# Nanobody replacements against a Staphylococcus iron chaperone

The site on this Staphylococcus iron chaperone poses a mixed chemical problem. Its strands and loops present aromatic rings and methionines among amides and lysines, so a binder has to cover greasy surface while accommodating the polar groups beside it. All structures and outcomes here come from computation, not from an assay.

Target sequence: METFEDFLETIEKPEHREKFKNVIEKLLADYPELTLEIKWNQPMLLLKENGTFILGFSKAKPHFAVAPEKYTRDYFDEDIKKAGYQTTKMFMKIKWTEEVNYDLLHRMIDKNIEDKKDTTKFWREK

Starting nanobody: ELQLVESGGGLVQAGGSLTVSCAASGFDIDYSILHWSRQAPGKERELVATILLDGYTIYADTVKGRFTISRDNAKNTLYLQMNSLKPEDTAMYYCARVDFFDERYDYWGQGTQVTVSG

Backbone model:
């Protein structure tokens, strides 16, 4: 898989595909310091300056998944619950039928950019 | 402790079939992003197949229509069914997990060798 369009085609329903596309496009517009790459067949937002992972995405039939790394997911655990989203240890799940809480996504991105601006590693160190 | 252990490799004739397995321990493969990669001698490791959270499968162009990735949640095991094998499929095959949970890209075994002759 080479492109973001290739990933979009894995999303079966056109309305889900459009919703996911709009989420990615809005985040890229809000954060010109980020770039979108396909790694391991998944779309990821990386920091342009150092190439570090900031936010990752995947999809399932009832929702798309947002992966901010475990540390950041745990840091915002109460906020994720207040937004009404389900979680795993690693992911936040946003149902295709739910509104996207961009304030929460921005806070996760802001946290990761601040914490990882000086790193040389792709993943958060632990 | 997270582990991924590959098995089932071997020598097979061109045009033949083989299934390799990846036993997972320390985590459930249910709701995980899992993949198979391969590395031929003197070449870079390449991504062969991925299974997404919902079971959607993605393949490298070089193996499309010949290879099938699947998982058995009850056995906590990932599979790669390889059909119509070619000499260029000869490689060490590795399974891995990459699902963005603060963990590194993980190869937890020595891999399993697949050799296609003829």
């Amino acid at each position: 898989m080479e492109t973001f369009e290739d990933f979009l085609e894995t999303i079966e329903k056109p309305e889900h595909r459009e919703k996911f596309k709009n989420v990615i496009e809005k985040l890229l517009a809000d954060y010109p310091e980020l770039t979108l790459e396909i790694k391991w067949n998944q779309p990821m937002l990386l920091l342009k300056e150092n190439g570090t992972f900031i936010l990752g995405f995947s999809k399932a039939k009832p929702h798309f998944a947002v992966a901010p790394e475990k540390y950041t997911r745990d840091y915002f655990d109460e906020d994720i619950k207040k937004a009404g989203y389900q979680t795993t240890k690693m992911f936040m799940k946003i149902k295709w039928t739910e509104e996207v809480n961009y304030d929460l996504l921005h806070r996760m991105i802001d946290k990761n950019i601040e914490d990882k601006k000086d790193t040389t590693k792709f993943w958060r160190e632990k | 402790e997270l582990q991924l252990v590959e098995s089932g490799g071997g020598l097979v004739q061109a045009g033949g079939s083989l299934t390799v397995s990846c036993a997972a321990s320390g985590f459930d493969i249910d709701y995980s992003i899992l993949h198979w990669s391969r590395q031929a001698p003197g070449k870079e490791r390449e991504l062969v197949a991925t299974i997404l959270l919902d079971g959607y499968t993605i393949y490298a162009d070089t193996v499309k229509g010949r290879f099938t990735i699947s998982r058995d949640n009850a056995k906590n095991t990932l599979y790669l069914q390889m059909n119509s094998l070619k000499p260029e499929d000869t490689a060490m095959y590795y399974c891995a997990r990459v699902d963005f949970f603060d963990e590194r890209y993980d190869y937890w075994g020595q891999g399993t060798q697949v050799t296609v002759s003829g």

Numbering runs sequentially along each chain and follows no antibody scheme. Each round is compared with the reference, the best design so far, which is initially the starting nanobody.

## Round 1: F100T

Binder F100, in CDR3, nestles among target Q42, M44, F53, G56, A67, F91 and W123. F100T yields a binder predicted to grip the target far less firmly than the reference. No reliable pose emerges. Threonine is probably too small and polar to fill this largely hydrophobic pocket.

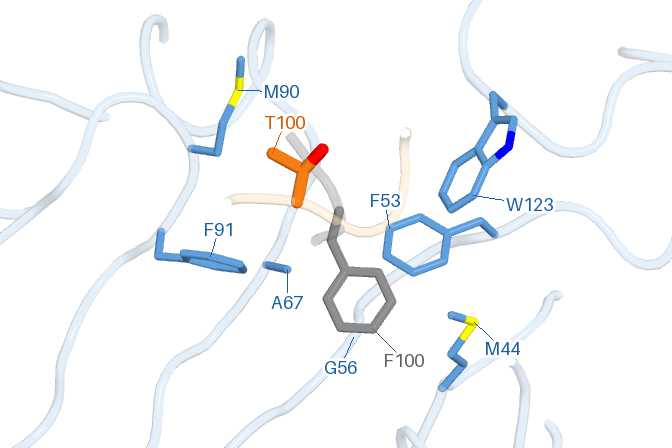
F100T, with the old side chain gray, the new one orange, and target residues including M44, F53, F91 and W123 blue. Here and below, any dashes link polar atoms that lie close in one sampled model; the text follows the consensus of the predictions, so the two can differ.

## Round 2: D28T+Y31D+I58Y

In CDR1, D28 has no steady partner, while Y31 hydrogen-bonds to target H63 and lies against T88, F91 and K93. CDR2's I58 meets target M1 and N41. The variant's predicted affinity sinks below that of the reference. Its placement is uncertain, and loss of the Y31 ring is only one possible cause.

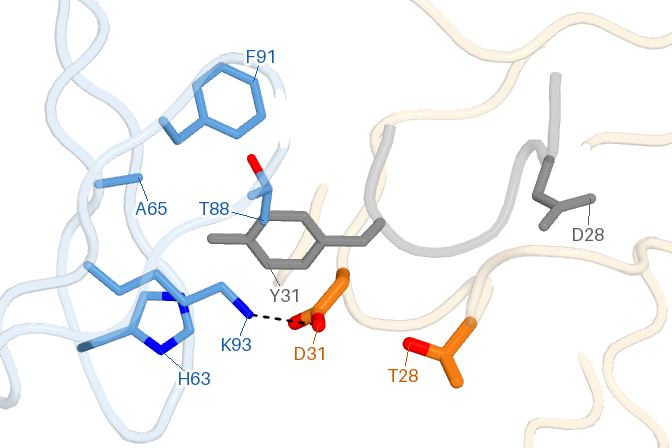
Y31D and D28T with target H63, T88, F91 and K93.

## Round 3: Y56P

Y56, in CDR2, rests against target T10 and K59. In this binder, Y56P is predicted to impair binding severely. The complex cannot be modelled with confidence. Proline removes the aromatic ring and restricts the backbone, and either could matter.

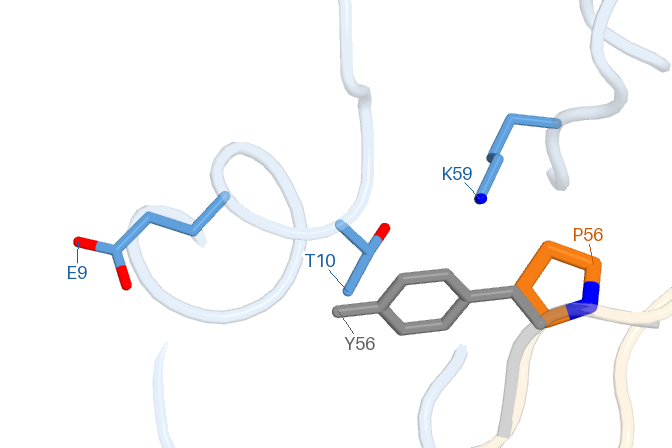
Y56P overlaid on the reference pose, with target E9, T10 and K59.

## Round 4: I58Y+R104D

Binder I58 contacts target M1 and N41, while CDR3's R104 only grazes target W123. With both replacements in place, the binder is expected to underperform the reference badly. No dependable pose shows why. Tyrosine may crowd its neighbours, or the charge reversal may disturb CDR3.

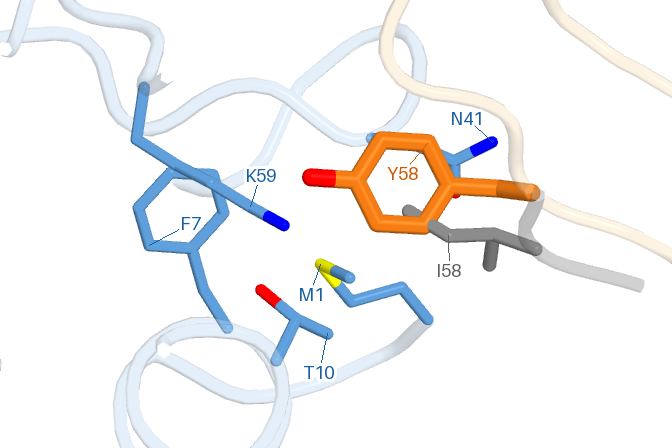
I58Y with target M1, F7 and N41.

## Round 5: Y56L

Leucine replaces the binder tyrosine that lies against target T10 and K59. The resulting binder is predicted to hold the target much less firmly than the reference, and it has no clear pose. Since leucine fails as proline does, loss of the tyrosine side chain is a likelier explanation than backbone strain alone.

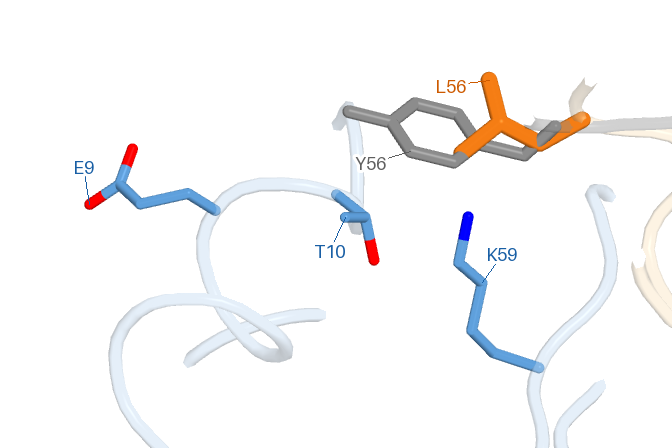
Y56L with target E9, T10 and K59.

## Round 6: Y31P+L52T+Y105R

Binder Y31 hydrogen-bonds to target H63, CDR2's L52 brushes target F7, Q42 and K59, and CDR3's Y105 leans on target W40. This variant's computed affinity falls far below that of the reference. Its contacts are unresolved. Removing two contacting rings is plausibly costly, but no single replacement can be blamed.

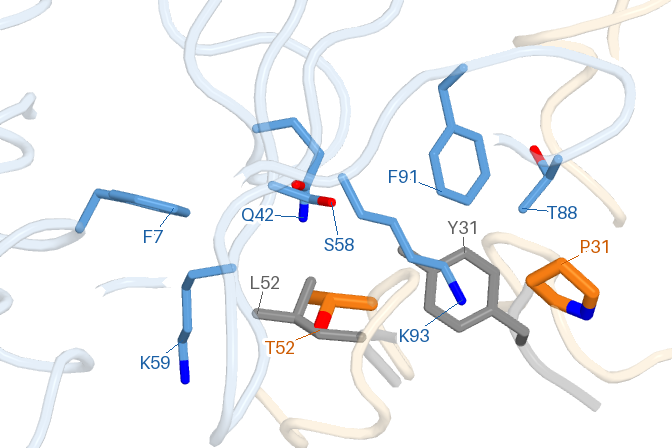
Y31P and L52T with target F7, Q42, K59 and F91.

## Round 7: T50S

T50, in CDR2, sits against target N41 and hydrogen-bonds to it. Introducing T50S greatly impairs predicted binding and leaves no trustworthy pose. Serine keeps the hydroxyl, so threonine's methyl group may supply packing or orient the hydrogen bond.

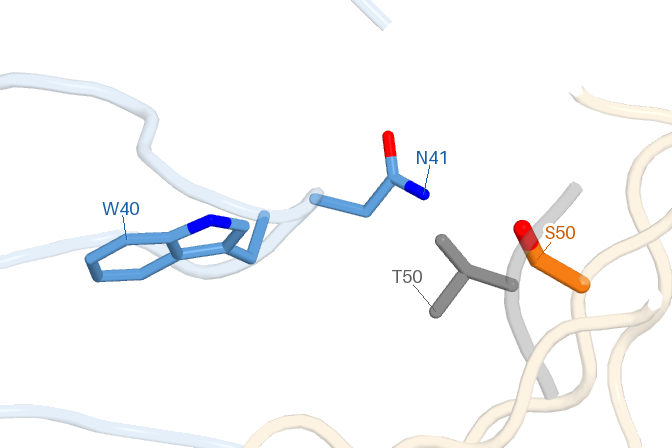
T50S with target W40 and N41.

## Round 8: F100V+Y105D+Y107N

In CDR3, F100 fills the pocket around target M44 and F53, Y105 rests on target W40, and Y107 skims that same residue. With all three replaced, the modelled binder greatly underperforms the reference. It has no settled placement. Shrinking F100 may suffice to explain this, given round 1, though the other replacements could contribute.

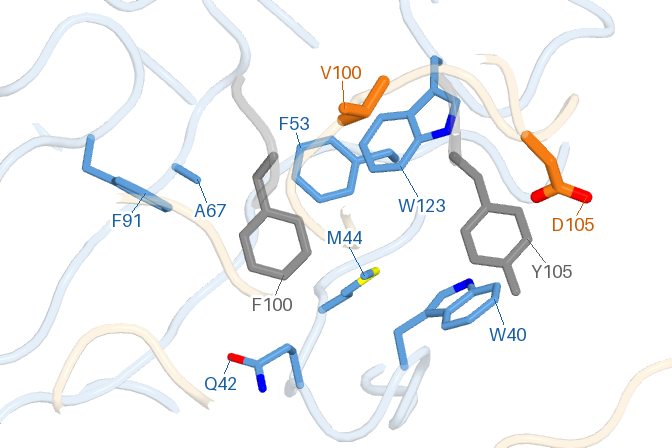
F100V and Y105D overlaid on the reference pose, with target W40, M44, F53 and W123.

## Round 9: Y31F+L52V+D54Y

Binder Y31 hydrogen-bonds to target H63, and binder L52 makes only glancing contacts. CDR2's D54 touches target A60 and forms a salt bridge with K59. These replacements yield a far weaker predicted grip than the reference has. The pose is uncertain. Losing both the tyrosine hydroxyl and the aspartate charge probably removes two polar anchors.

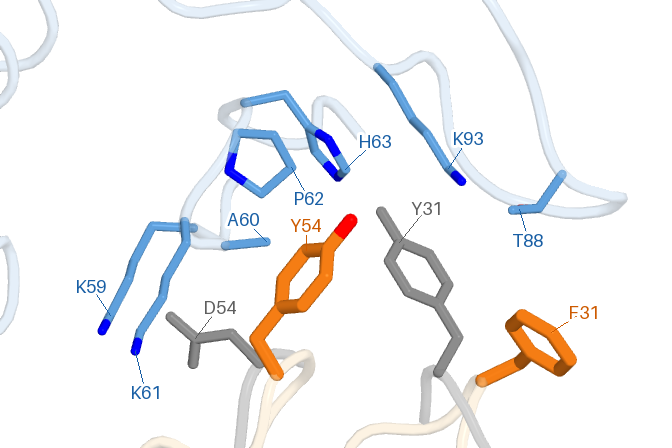
Y31F and D54Y overlaid on the reference pose, with target K59, A60 and H63.

## Round 10: D102W+E103W

In CDR3, D102 contacts target K70, and E103 just reaches target W123. The variant's predicted affinity rises far above that of the reference, and it becomes the new reference.

Binder W102 lies against target W123 and binder W103 against target K126, while binder Y56 loses contact with target K59. The gain may come from covering the target's C-terminal loop, from shedding two negative charges, or from both.

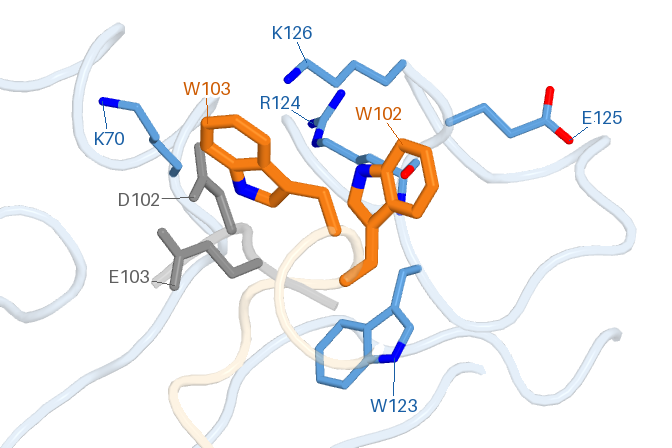
D102W and E103W, with the old binder overlaid on the new pose, beside target K70, W123 and K126.

## Round 11: V98F+W102R+W103V

CDR3's V98 touches only target W40, while the two binder tryptophans meet target W123 and K126. Together, these replacements improve predicted binding, and all three carry forward.

Binder F98 spans target W40, Q42, M44 and W123, and binder R102 keeps the W123 contact. Binder V103 has no steady partner, and L53 in CDR2 loses target S58. The wider reach of F98 is a plausible cause, though it is not tested alone. Neither tryptophan appears essential.

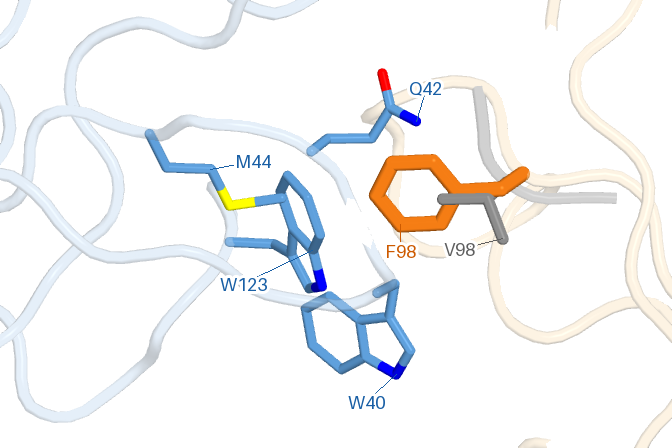
V98F with target W40, Q42, M44 and W123.

## Round 12: Y31D+Y105F

Binder Y31 still engages target H63, T88, F91 and K93, whereas binder Y105 now only grazes target W123. With this pair in place, the binder is predicted to underperform the reference. Its F105 meets target W40, but its D31 scarcely reaches target T88 and K93. The lost ring and hydrogen bond likely outweigh the added contact.

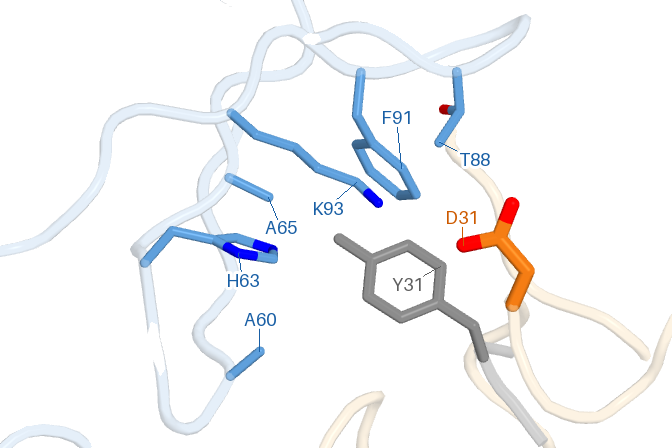
Y31D with target H63, T88, F91 and K93.

## Round 13: L53G

L53, in CDR2, leans on target F91. L53G yields a binder expected to grip far less firmly than the reference. The glycine only skims target K59 and A60. Binder D54 gains target K61, but binder Y31 loses target T88 and H63, hydrogen bond included. Leucine therefore seems both to cover F91 and to steady the neighbouring CDR1 contacts.

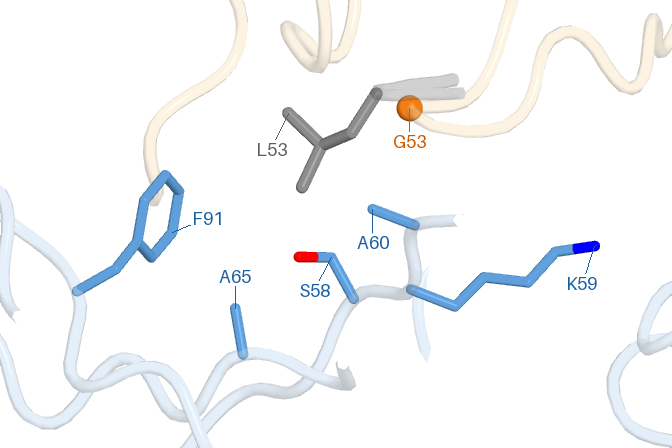
L53G with target K59, A60 and F91.

## Round 14: D99I

D99, in CDR3, sits against target M90. The D99I variant's computed affinity rises above that of the reference, and the replacement is kept.

Isoleucine itself hardly touches M90. Elsewhere, binder R102 gains a hydrogen bond to the backbone of target E125, and binder F101 loses target K70. The benefit may come from a resettled loop or from removing a charge beside methionine.

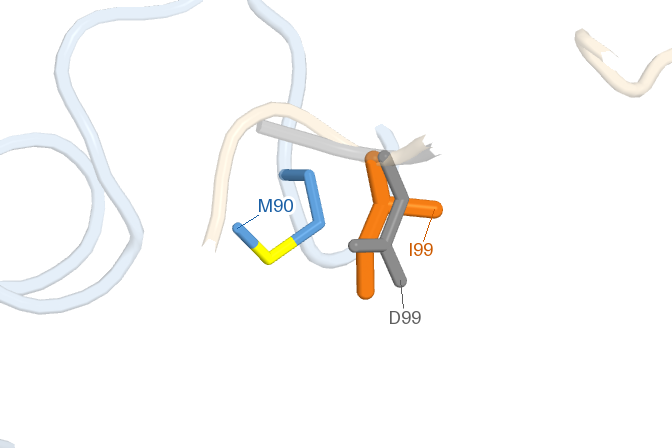
D99I with target M90.

## Round 15: Y31D+Y56F+I58Y

Binder Y31 occupies the patch around target H63, binder Y56 touches target T10, and binder I58 meets target M1 and N41. This combination is predicted to impair binding sharply. No reliable pose results. The drop is larger than in the other Y31D variants, which suggests that the CDR2 replacements add to the cost.

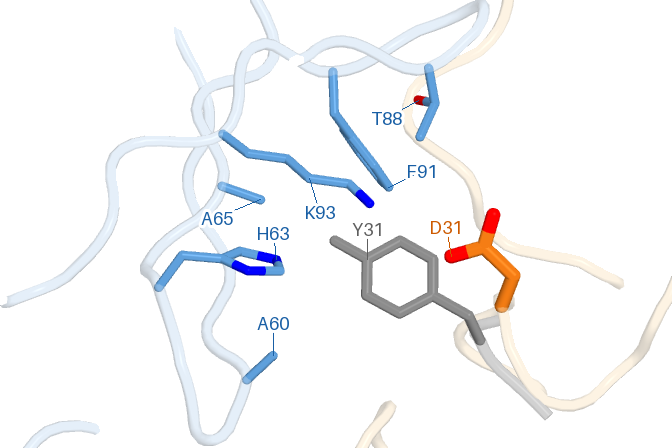
Y31D overlaid on the reference pose, with target H63, T88, F91 and K93.

## Round 16: H35W+F100L+F101W

CDR1's H35 contacts target W40. In CDR3, F100 fills its pocket and F101 touches target M90 and K126. With these three replaced, the modelled binder falls far short of the reference.

Binder W35 retains target W40 and binder W101 meets target K70 and M90, but L100 makes no lasting contact. The vacated pocket is the likeliest cause, consistent with the threonine and valine variants.

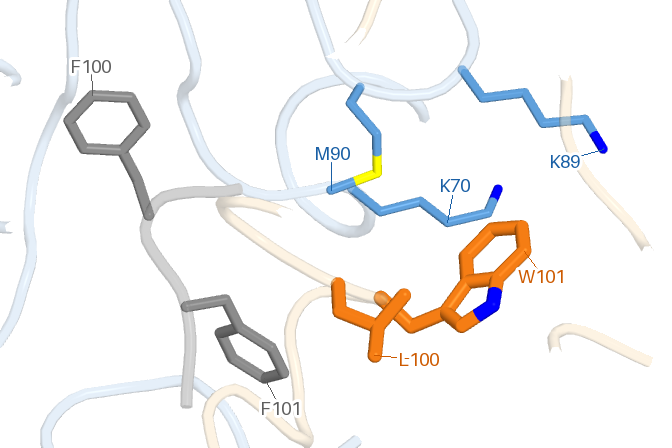
F100L and F101W, with the old binder overlaid on the new pose, beside target K70, K89 and M90.

## Round 17: Y31T

Threonine replaces the binder tyrosine that spans target H63, T88, F91 and K93. Y31T yields a binder predicted to grip less firmly than the reference. T31 finds no steady partner, and binder I33 and L53 lose target Q42 and F91, respectively. The tyrosine's reach probably supports nearby contacts as well as its own.

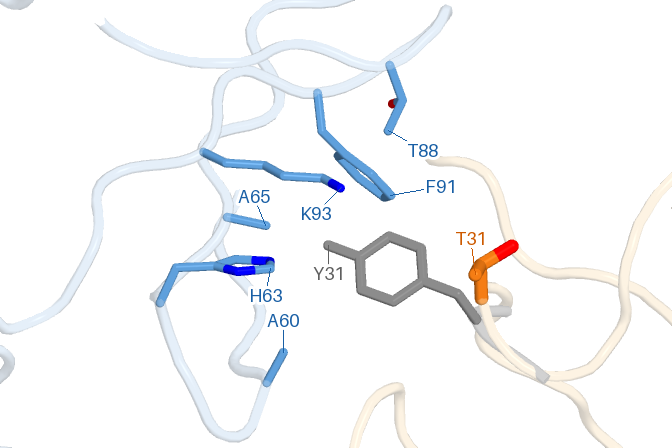
Y31T with target H63, T88, F91 and K93.

## The overall best: V98F+D99I+D102R+E103V

The best design is the round 14 variant. It has a confidently modelled interface and is predicted to bind far better than the starting nanobody.

Final sequence: ELQLVESGGGLVQAGGSLTVSCAASGFDIDYSILHWSRQAPGKERELVATILLDGYTIYADTVKGRFTISRDNAKNTLYLQMNSLKPEDTAMYYCARFIFFRVRYDYWGQGTQVTVSG

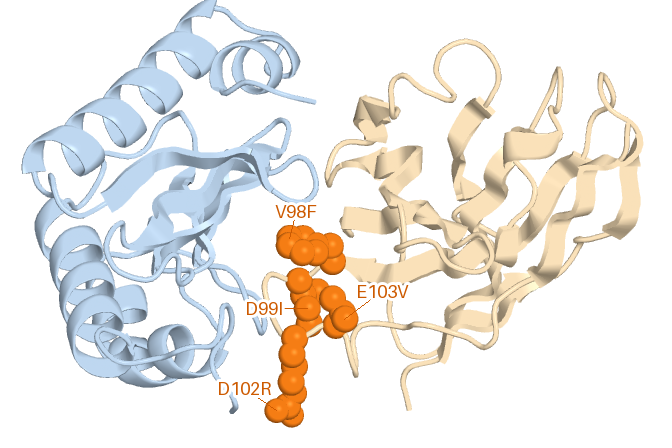
The final complex, with the target pale blue, the binder pale orange, and side chains that differ from the start as orange spheres.

## What this target wants from a binder

The predictions favor an aromatic core in CDR3. Binder F100 fills the pocket lined by target M44, F53, F91 and W123, binder F98 bridges target W40 and W123, and binder F101 covers target M90 and K126. They also favor fewer acidic side chains across binder positions 99, 102 and 103. Isoleucine suits 99, tryptophan or arginine at 102 can reach the target's C-terminal loop, and 103 need not make steady contact.

Around this core, the predictions favor keeping binder Y31 for its ring and hydrogen bond at target H63, L53 for hydrophobic contact with target F91, T50 for its hydroxyl and methyl beside target N41, and Y56 against target T10. Binder D54, which pairs with target K59, and binder I58 also look worth keeping, though they are replaced only in combinations.

The predictions disfavor smaller, non-aromatic side chains at binder positions 31, 56 and 100, glycine at 53, and even the modest trim to serine at 50.